The target is an MD-2-related lipid-recognition domain-containing protein from Chlorella, or possibly one domain of it: MTAANNKVVATLLLAALLALHPATADWRTCDEGEFDVTGGDVEPYPVRAGEEVVFHVNVTSGAPITGGLLEVWVDYLGFHVYSSQGDLCEAVACPLAAGTHTLTFRQSLPKVAPPGPYLGVFQARNQGGILLFCIDINFRIAVWPA

The starting design is a minibinder of 71 residues: DLDDLDWDEYLRVFRELLEERGDRAAVEALEARGLEEFQAFIRAFFSYTAANGLPFSDEQFIAFFRRTFLQ

Structure prediction before any mutation:
Amino acid sequence: MTAANNKVVATLLLAALLALHPATADWRTCDEGEFDVTGGDVEPYPVRAGEEVVFHVNVTSGAPITGGLLEVWVDYLGFHVYSSQGDLCEAVACPLAAGTHTLTFRQSLPKVAPPGPYLGVFQARNQGGILLFCIDINFRIAVWPA
Amino acid sequence: DLDDLDWDEYLRVFRELLEERGDRAAVEALEARGLEEFQAFIRAFFSYTAANGLPFSDEQFIAFFRRTFLQ
């Protein structure tokens, strides 16, 4: 590569950097539930400390949701740094008809949240205690601004 | 791994939080501490919240800091 091809070199370096950094959060199902989990995402990405983060969970359900429990926890390097549990219908608009849905969960992050890799877990059960879904979302918090 | 954090930046972020809250006594206590002592404090807080099943927040960080260094 020569100085005469600086545009080509810059393009290749940018492409390589993008290939090394995930463009979106990774997700997986953590347990089998009544719903099929078909996607998970986080915005903004990477996430910024002290700001709101929005999690999206895509599910396909064979039954409506009329009530239940939502548990959320977040781990950083093996430490539980967030945990909440509450009425599923305060987090999603109930009744939620059977079908394909994108569920949205908003969280405000502490300013002192350190940068790096995090694991977010969202687990929902209906009123009878039956698991509806469990999703793991791996995301990153950005380095603090200067 | 916590050792990979930019501890100078973490100290700055926590100082700025205390300053935003107008907590002059906590800022003075923080400035009297060295970087190694700050790192030990943060590790203790993470261990404390994990051991007790507590979520953490900016306010819990401040409260734990004050209990540790202003009591």

The site on the target combines strands and a connecting loop, from Tyr76 to Ser83, with loop segments from Pro110 to Pro115 and Trp144 to Ala146. The binder's Leu2 and Phe46 rest on the target's Phe79, its Phe56 pairs backbone to backbone with Val81, and its Asp58 meets Pro110 through Val112. Its first helix reaches the target's Lys111, Val112, Pro114, Trp144 and Pro145.

Every structure and binding outcome here comes from computation, and none has been measured. Each trial is compared with the reference, the best design up to that point.

## Trial 1

Do Asp1Met, Ser47Glu, Ala50Asn and Leu54Val together reduce the binder's hold on the target? No, the predicted hold becomes firmer, and this variant becomes the reference.

On the binder's third helix, Ala50 only grazes the target's His80, whereas Asn50 lies against Phe79 and hydrogen-bonds to the His80 backbone. An amide suits an exposed strand backbone, so this is a plausible source of the gain, though it is not tested alone. The other three new residues touch only lightly, and the binder's Phe56 gains contact with the target's Val112.

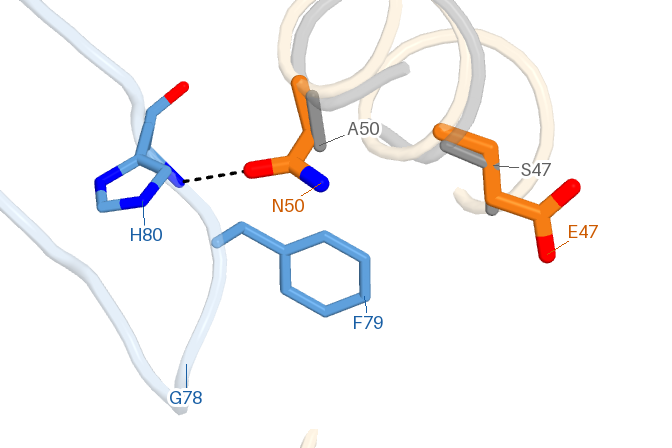
Ala50Asn and Ser47Glu are shown near the target's Gly78, Phe79 and His80, with old side chains in gray, new ones in orange and target residues in blue. These views use one predicted model apiece and draw its polar contacts as dashes; only those that persist from model to model count as bonds in the text.

## Trial 2

Is the Glu47Ser variant worth synthesizing for tighter binding? Probably not, since predicted binding looks unchanged.

Glu47 merely brushes the target's Phe79, and serine makes no steady contact. Because this undoes one change from the first trial, it suggests that the earlier gain comes from among the other three. The reference keeps Glu47.

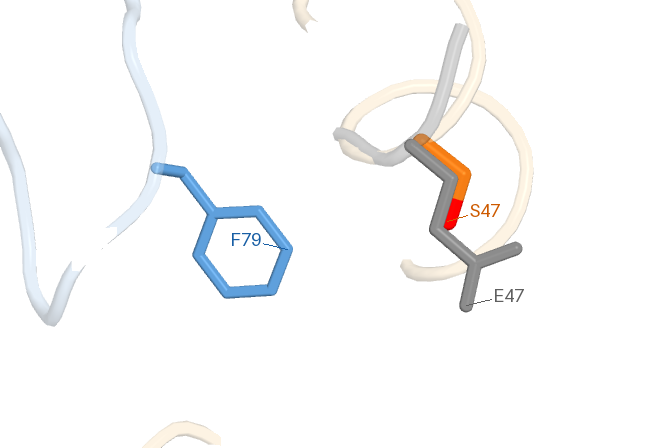
Glu47Ser is shown beside the target's Phe79.

## Trial 3

Is the variant with Leu2Glu, Asp6Asn, Glu47Arg and Val54Tyr a stronger binder? No, it is predicted to be far weaker.

Leu2, in the binder's opening loop, covers the target's Leu77 and Phe79. Glutamate loses both, as might be expected of a charge at a greasy patch. Arg47 does settle on Phe79, but Asn6 only skims the target and Tyr54 finds no lasting contact. The binder shifts, pulling its Leu5 off the target's Pro114 and Pro115. Leu2Glu is a reasonable suspect, although the four effects cannot be separated.

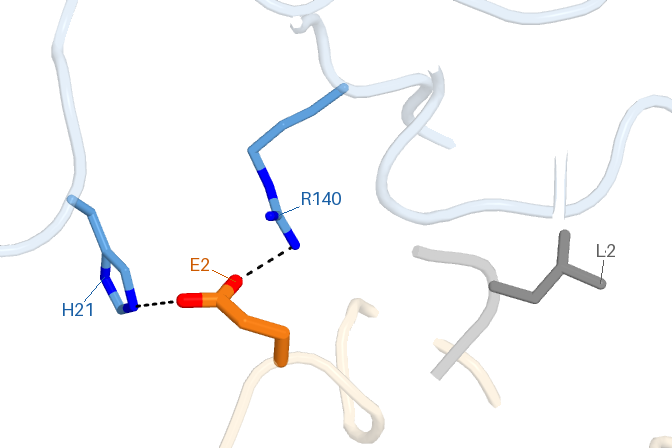
Leu2Glu is shown with the target's His21 and Arg140, with the old binder laid onto the new pose.

## Trial 4

Do Leu2Phe and Arg12Phe loosen the binder's grip? No, the modelled grip is about the same, and the reference stands.

Phe2 gives up the target's Phe79 but spreads across Tyr76, Leu77 and Pro115 through Pro117 as the pose shifts. On the first helix, Phe12 loses the hydrogen bond that arginine makes to the target's Pro145 backbone. A gain may offset a loss, or neither change may matter much.

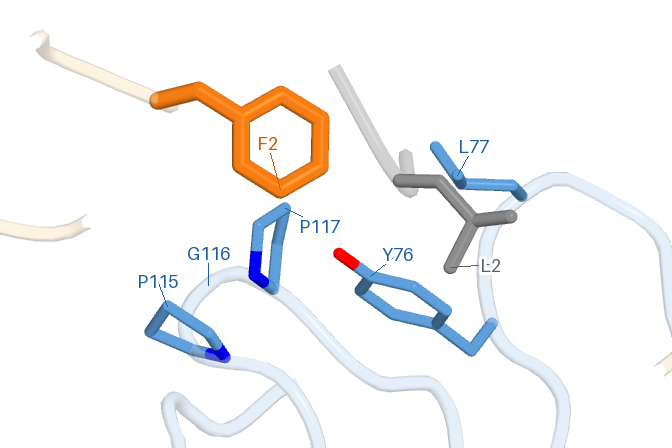
Leu2Phe is shown among the target's Tyr76, Leu77, Pro115, Gly116 and Pro117, with the old binder laid onto the new pose.

## Trial 5

Would Leu5Ile be worth making in pursuit of higher affinity? Probably not, as the computed binding is much the same.

Leu5, in the opening loop, sits on the target's Pro114 and Pro115, while isoleucine slides along to Pro115 and Gly116. The binder moves too, its Glu9 and Tyr10 trading the target's Trp144 for Val143. This surface seems to accept either hydrophobic shape.

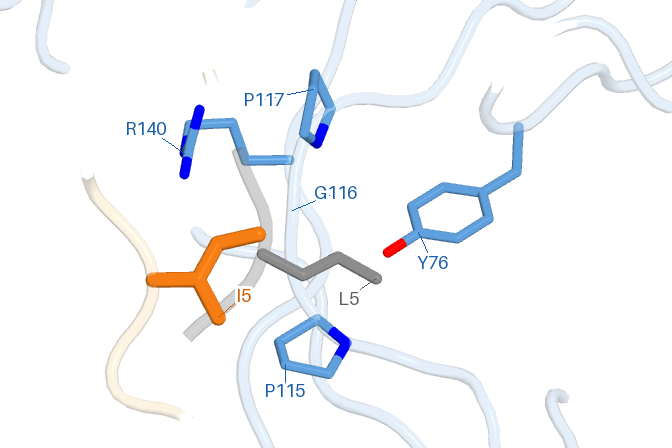
Leu5Ile is shown near the target's Tyr76, Pro115, Gly116, Pro117 and Arg140, with the old binder laid onto the new pose.

## Trial 6

Do Arg12Leu, Glu20Tyr, Glu47Leu and Asp58Trp make a stronger binder? No, the prediction is far worse, with no reliable placement on the target.

In the reference, Asp58 on the fourth helix nestles against the target's Pro110 and Lys111 and hydrogen-bonds to the backbone of Lys111 and Val112. A bulky indole cannot accept backbone hydrogen bonds as a carboxylate does. The variant also gives up Glu20's salt bridge to the target's Lys111 and Arg12's bond to Pro145, so the cause remains open.

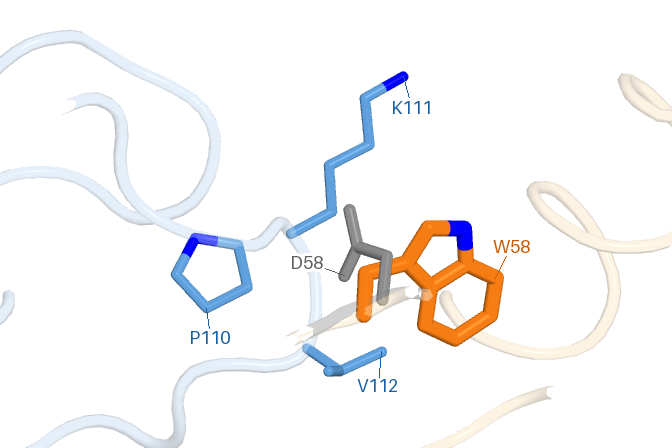
Asp58Trp is shown at the target's Pro110, Lys111 and Val112, with the variant laid onto the earlier design's pose.

## Trial 7

Is the hold on the target reduced by Tyr10Leu and Asp58Tyr? Yes, the predicted hold is greatly reduced, and the binder has no dependable pose.

The binder's Tyr10 normally hydrogen-bonds to the target's Val112 backbone and lies against Val112, Pro114 and Trp144. Leucine has neither its ring nor its hydroxyl, and Tyr58 puts a large ring where a small acid fits. Both residues that bond to Val112 are replaced at once, which may explain the collapse.

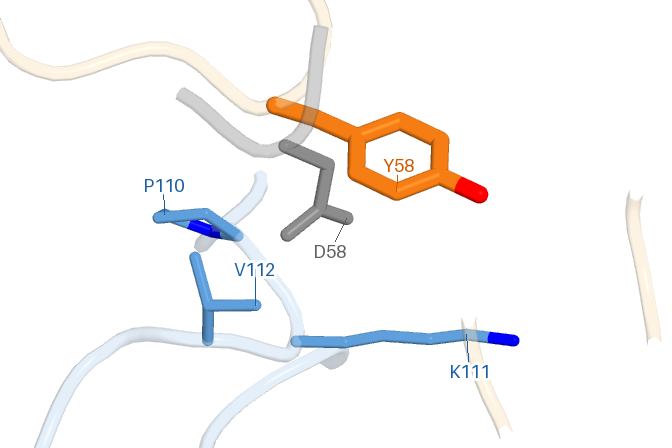
Asp58Tyr is shown at the target's Pro110, Lys111 and Val112, with the variant laid onto the earlier design's pose.

## Trial 8

If tighter binding is the goal, is the Ser57Leu and Asp58Leu variant worth synthesizing? No, it is expected to bind far worse.

Leu58 touches the target's Val112 but makes neither of aspartate's hydrogen bonds. In the binder's adjoining loop, Leu57 loses serine's faint contact with the target's Pro110 and Val112. The pose shifts, and the binder's Leu2 leaves the target's Leu77 and Phe79. Since Ser57 contributes little direct contact, losing Asp58 is the likelier cause.

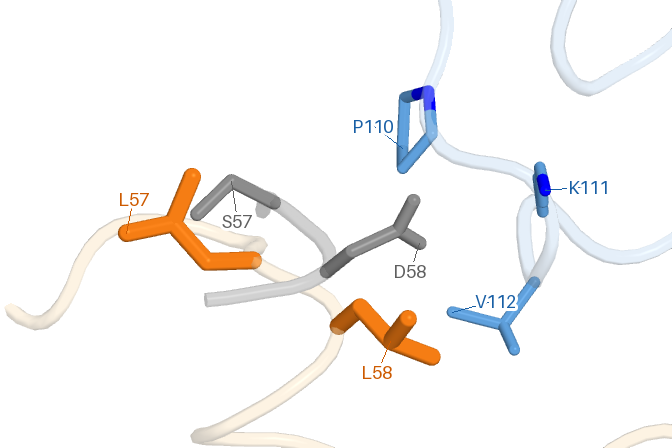
Asp58Leu and Ser57Leu are shown beside the target's Pro110, Lys111 and Val112.

## Trial 9

Is the Glu20Thr variant a stronger binder? No, it is predicted to bind about as well.

Glu20, on the first helix, forms a salt bridge with the target's Lys111, and threonine makes no steady contact. The bridge appears dispensable, perhaps because water competes well for both charges. The reference is unchanged.

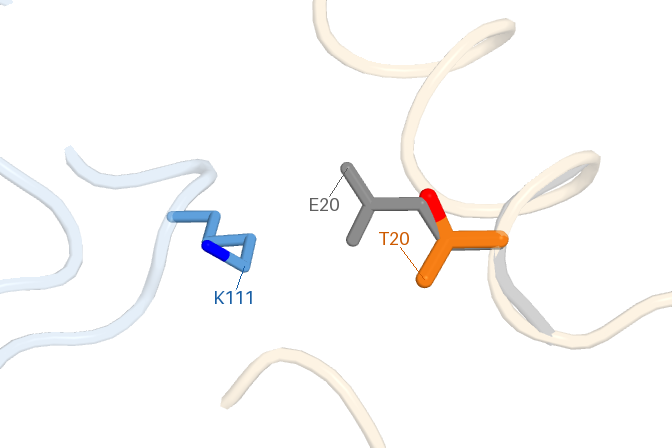
Glu20Thr is shown opposite the target's Lys111.

## Trial 10

Does Glu47Met weaken the binder's hold? No, the computed hold is essentially unaffected.

Methionine could in principle lie on the target's Phe79 ring, but it loses even the light touch that glutamate has. With serine also tolerated, the binder's position 47 looks peripheral, and Glu47 stays.

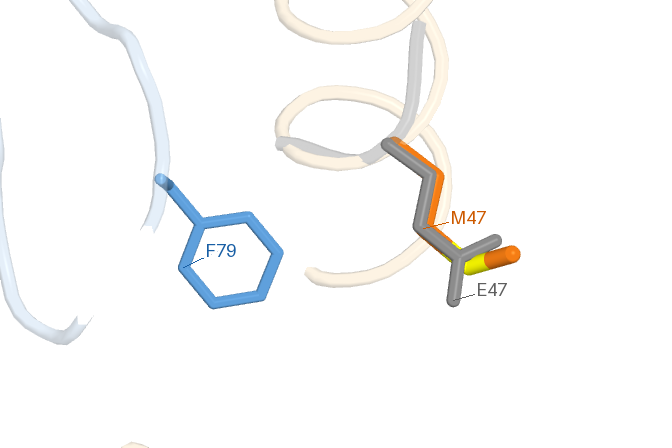
Glu47Met is shown beside the target's Phe79.

## Trial 11

Is Pro55Asn worth making for a tighter complex? Yes, the prediction improves, so it is likely worth it, and this variant becomes the reference.

Pro55, in the loop before the fourth helix, only grazes the target's Val81. Asn55 rests on Tyr82 and hydrogen-bonds to the Ser83 backbone. This probably extends the attachment along the strand that the binder's Phe56 already holds, outweighing a lost contact between its Leu2 and the target's Leu77.

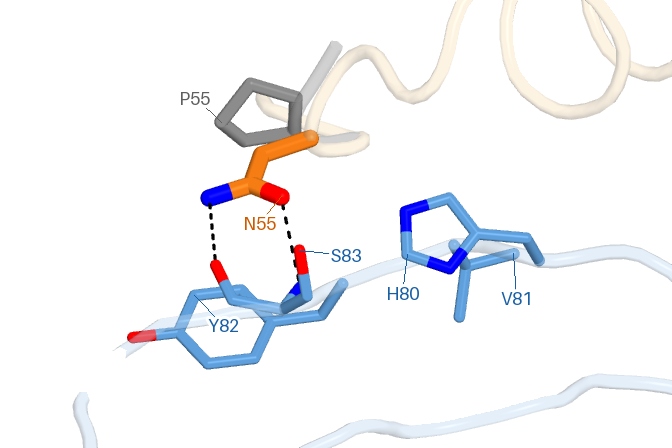
Pro55Asn is shown along the target's His80, Val81, Tyr82 and Ser83.

## Trial 12

Does combining Leu17Tyr, Glu20Leu, Phe56Ala and Asp58Asn give a stronger binder? No, it is predicted to be far weaker, and no convincing pose emerges.

Alanine removes the Phe56 ring that spans the target's Val81, Val112 and Pro114, while Asn58 keeps aspartate's size but drops its charge. Either could be costly. The binder's Leu17 has only marginal contact, and its Glu20 has already proved replaceable by threonine, so those positions are less obvious suspects.

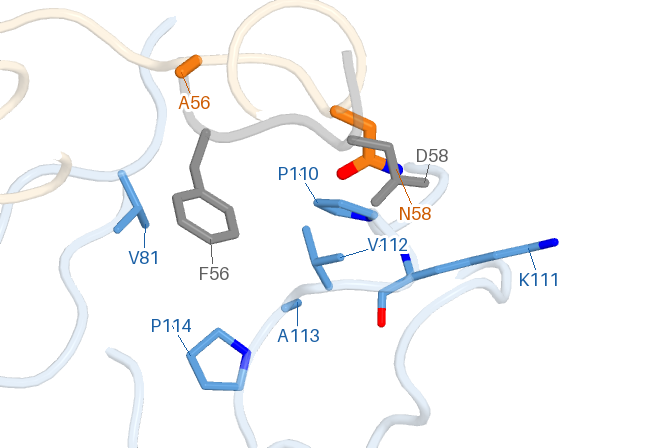
Phe56Ala and Asp58Asn are shown near the target's Val81 and Pro110 through Pro114, with the variant laid onto the earlier design's pose.

## Trial 13

Does Phe46Trp reduce how well the binder holds on? Yes, the predicted hold is reduced.

From the third helix, Phe46 fits among the target's Tyr76, Phe79, Val81 and Pro114. Tryptophan keeps the others but loses Val81, and the binder's Leu2 comes off the target's Tyr76. The larger ring apparently fits this hydrophobic cluster less snugly.

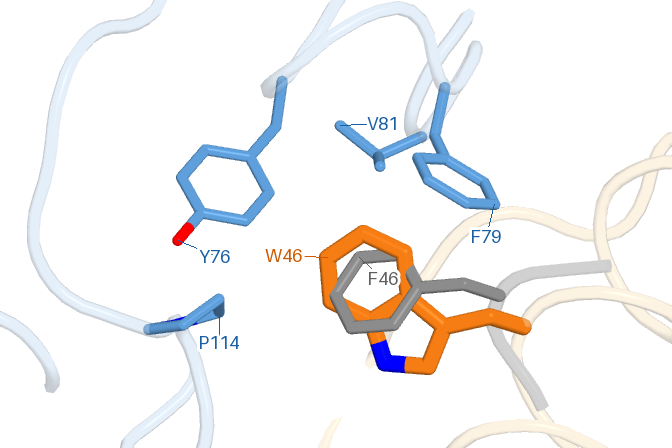
Phe46Trp is shown among the target's Tyr76, Phe79, Val81 and Pro114.

## Trial 14

Is a variant with Glu9Arg, Asn50Pro, Asn55Asp and Asp58Glu worth synthesizing for tighter binding? No, it is expected to bind far worse.

The hydrogen bonds from the binder's positions 50, 55 and 58 to the target backbone all disappear, and the pose shifts. Pro50 touches the target's His80 but could disturb its own helix, and Asp55 lacks asparagine's side-chain donor. Glu58 keeps the charge yet rests only on the target's Val112, hinting that length matters. Arg9 just skims the target's Trp144, where glutamate lay against it. No single change can be blamed.

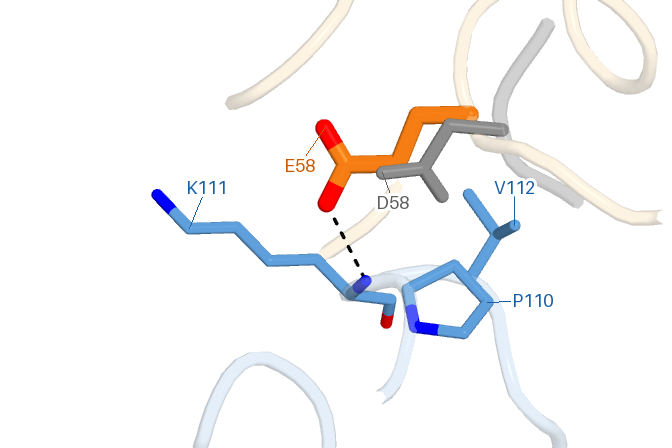
Asp58Glu is shown at the target's Pro110, Lys111 and Val112.

## Trial 15

Is the Tyr10Phe variant a stronger binder? No, it binds about as well in the model, so Tyr10 stays.

Without the hydroxyl, the ring loses its hydrogen bond to the target's Val112 and its packing on Val112 and Pro114, keeping only Trp144. Small gains elsewhere may compensate, including the binder's Val13 meeting the target's Val112. Losing this hydrogen bond alone is therefore unlikely to explain trial 7.

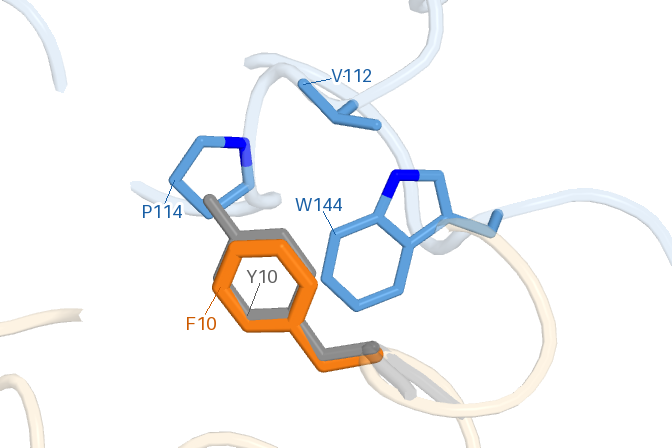
Tyr10Phe is shown with the target's Val112, Pro114 and Trp144.

## Trial 16

Do Thr49Ile and Phe61Leu loosen the hold on the target? No, the predicted hold is firmer, and this variant becomes the reference.

On the third helix, Thr49 only brushes the target's His80, whereas Ile49 packs against Val81, a good match of aliphatic side chains. On the fourth, Leu61 keeps phenylalanine's contact with the target's Val112, and the binder's Phe56 now also reaches Pro110. New packing and a better fit around Phe56 may both help, but neither change is tested alone.

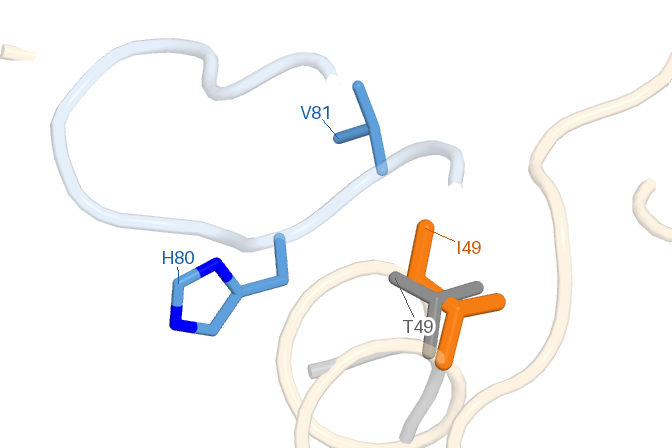
Thr49Ile is shown beside the target's His80 and Val81.

## Trial 17

Would Leu5Phe, Arg12Val, Glu47Ile and Asn55Leu be worth making together for tighter binding? No, the variant is predicted to bind far worse.

Phe5 adds the target's Trp144 to its proline contacts, and Ile47 still only grazes Phe79. Leu55 stays on the target's Tyr82 but cannot bond to Ser83, and Val12 loses the bond to Pro145. The binder's Leu2 and Tyr10 also lose some packing. Added hydrophobic surface seems a poor exchange for these interactions, though their separate costs are unknown.

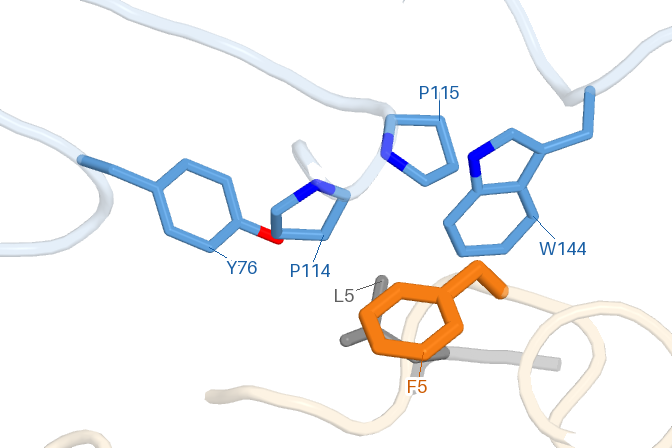
Leu5Phe is shown among the target's Tyr76, Pro114, Pro115 and Trp144.

## The final design

The best design is the one from trial 16, carrying Asp1Met, Ser47Glu, Thr49Ile, Ala50Asn, Leu54Val, Pro55Asn and Phe61Leu. It has a confidently modelled interface and is predicted to bind far better than the start.

Its sequence is: MLDDLDWDEYLRVFRELLEERGDRAAVEALEARGLEEFQAFIRAFFEYINANGVNFSDEQLIAFFRRTFLQ

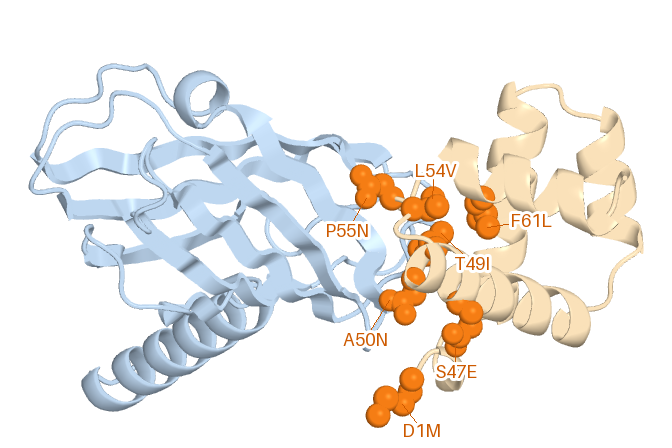
The whole final complex is shown with the target in pale blue, the binder in pale orange and the side chains that differ from the start as orange spheres.

## What this target wants

The predictions favor a fitted hydrophobic center flanked by hydrogen bonds to the target's backbone. On the binder, Phe46 and Phe56 cover the surface around the target's Phe79, Val81, Val112 and Pro114, supported by aliphatic residues at 49 and 61. Asn50 and Asn55 bond along the target strand at His80 and Ser83, with the clearest evidence for Asn55. Asp58 holds the Lys111 and Val112 backbone, and every variant replacing it fares far worse, although each carries other changes.

The binder's edges look more forgiving. Hydrophobic residues suit positions 2 and 5, either tyrosine or phenylalanine serves at 10, and positions 20 and 47 need no charge. The predictions argue against tryptophan at 46 and, less directly, against an acid at 2, removing the ring at 56, or trading the short polar side chains at 50, 55 and 58 for ones that cannot keep their hydrogen bonds.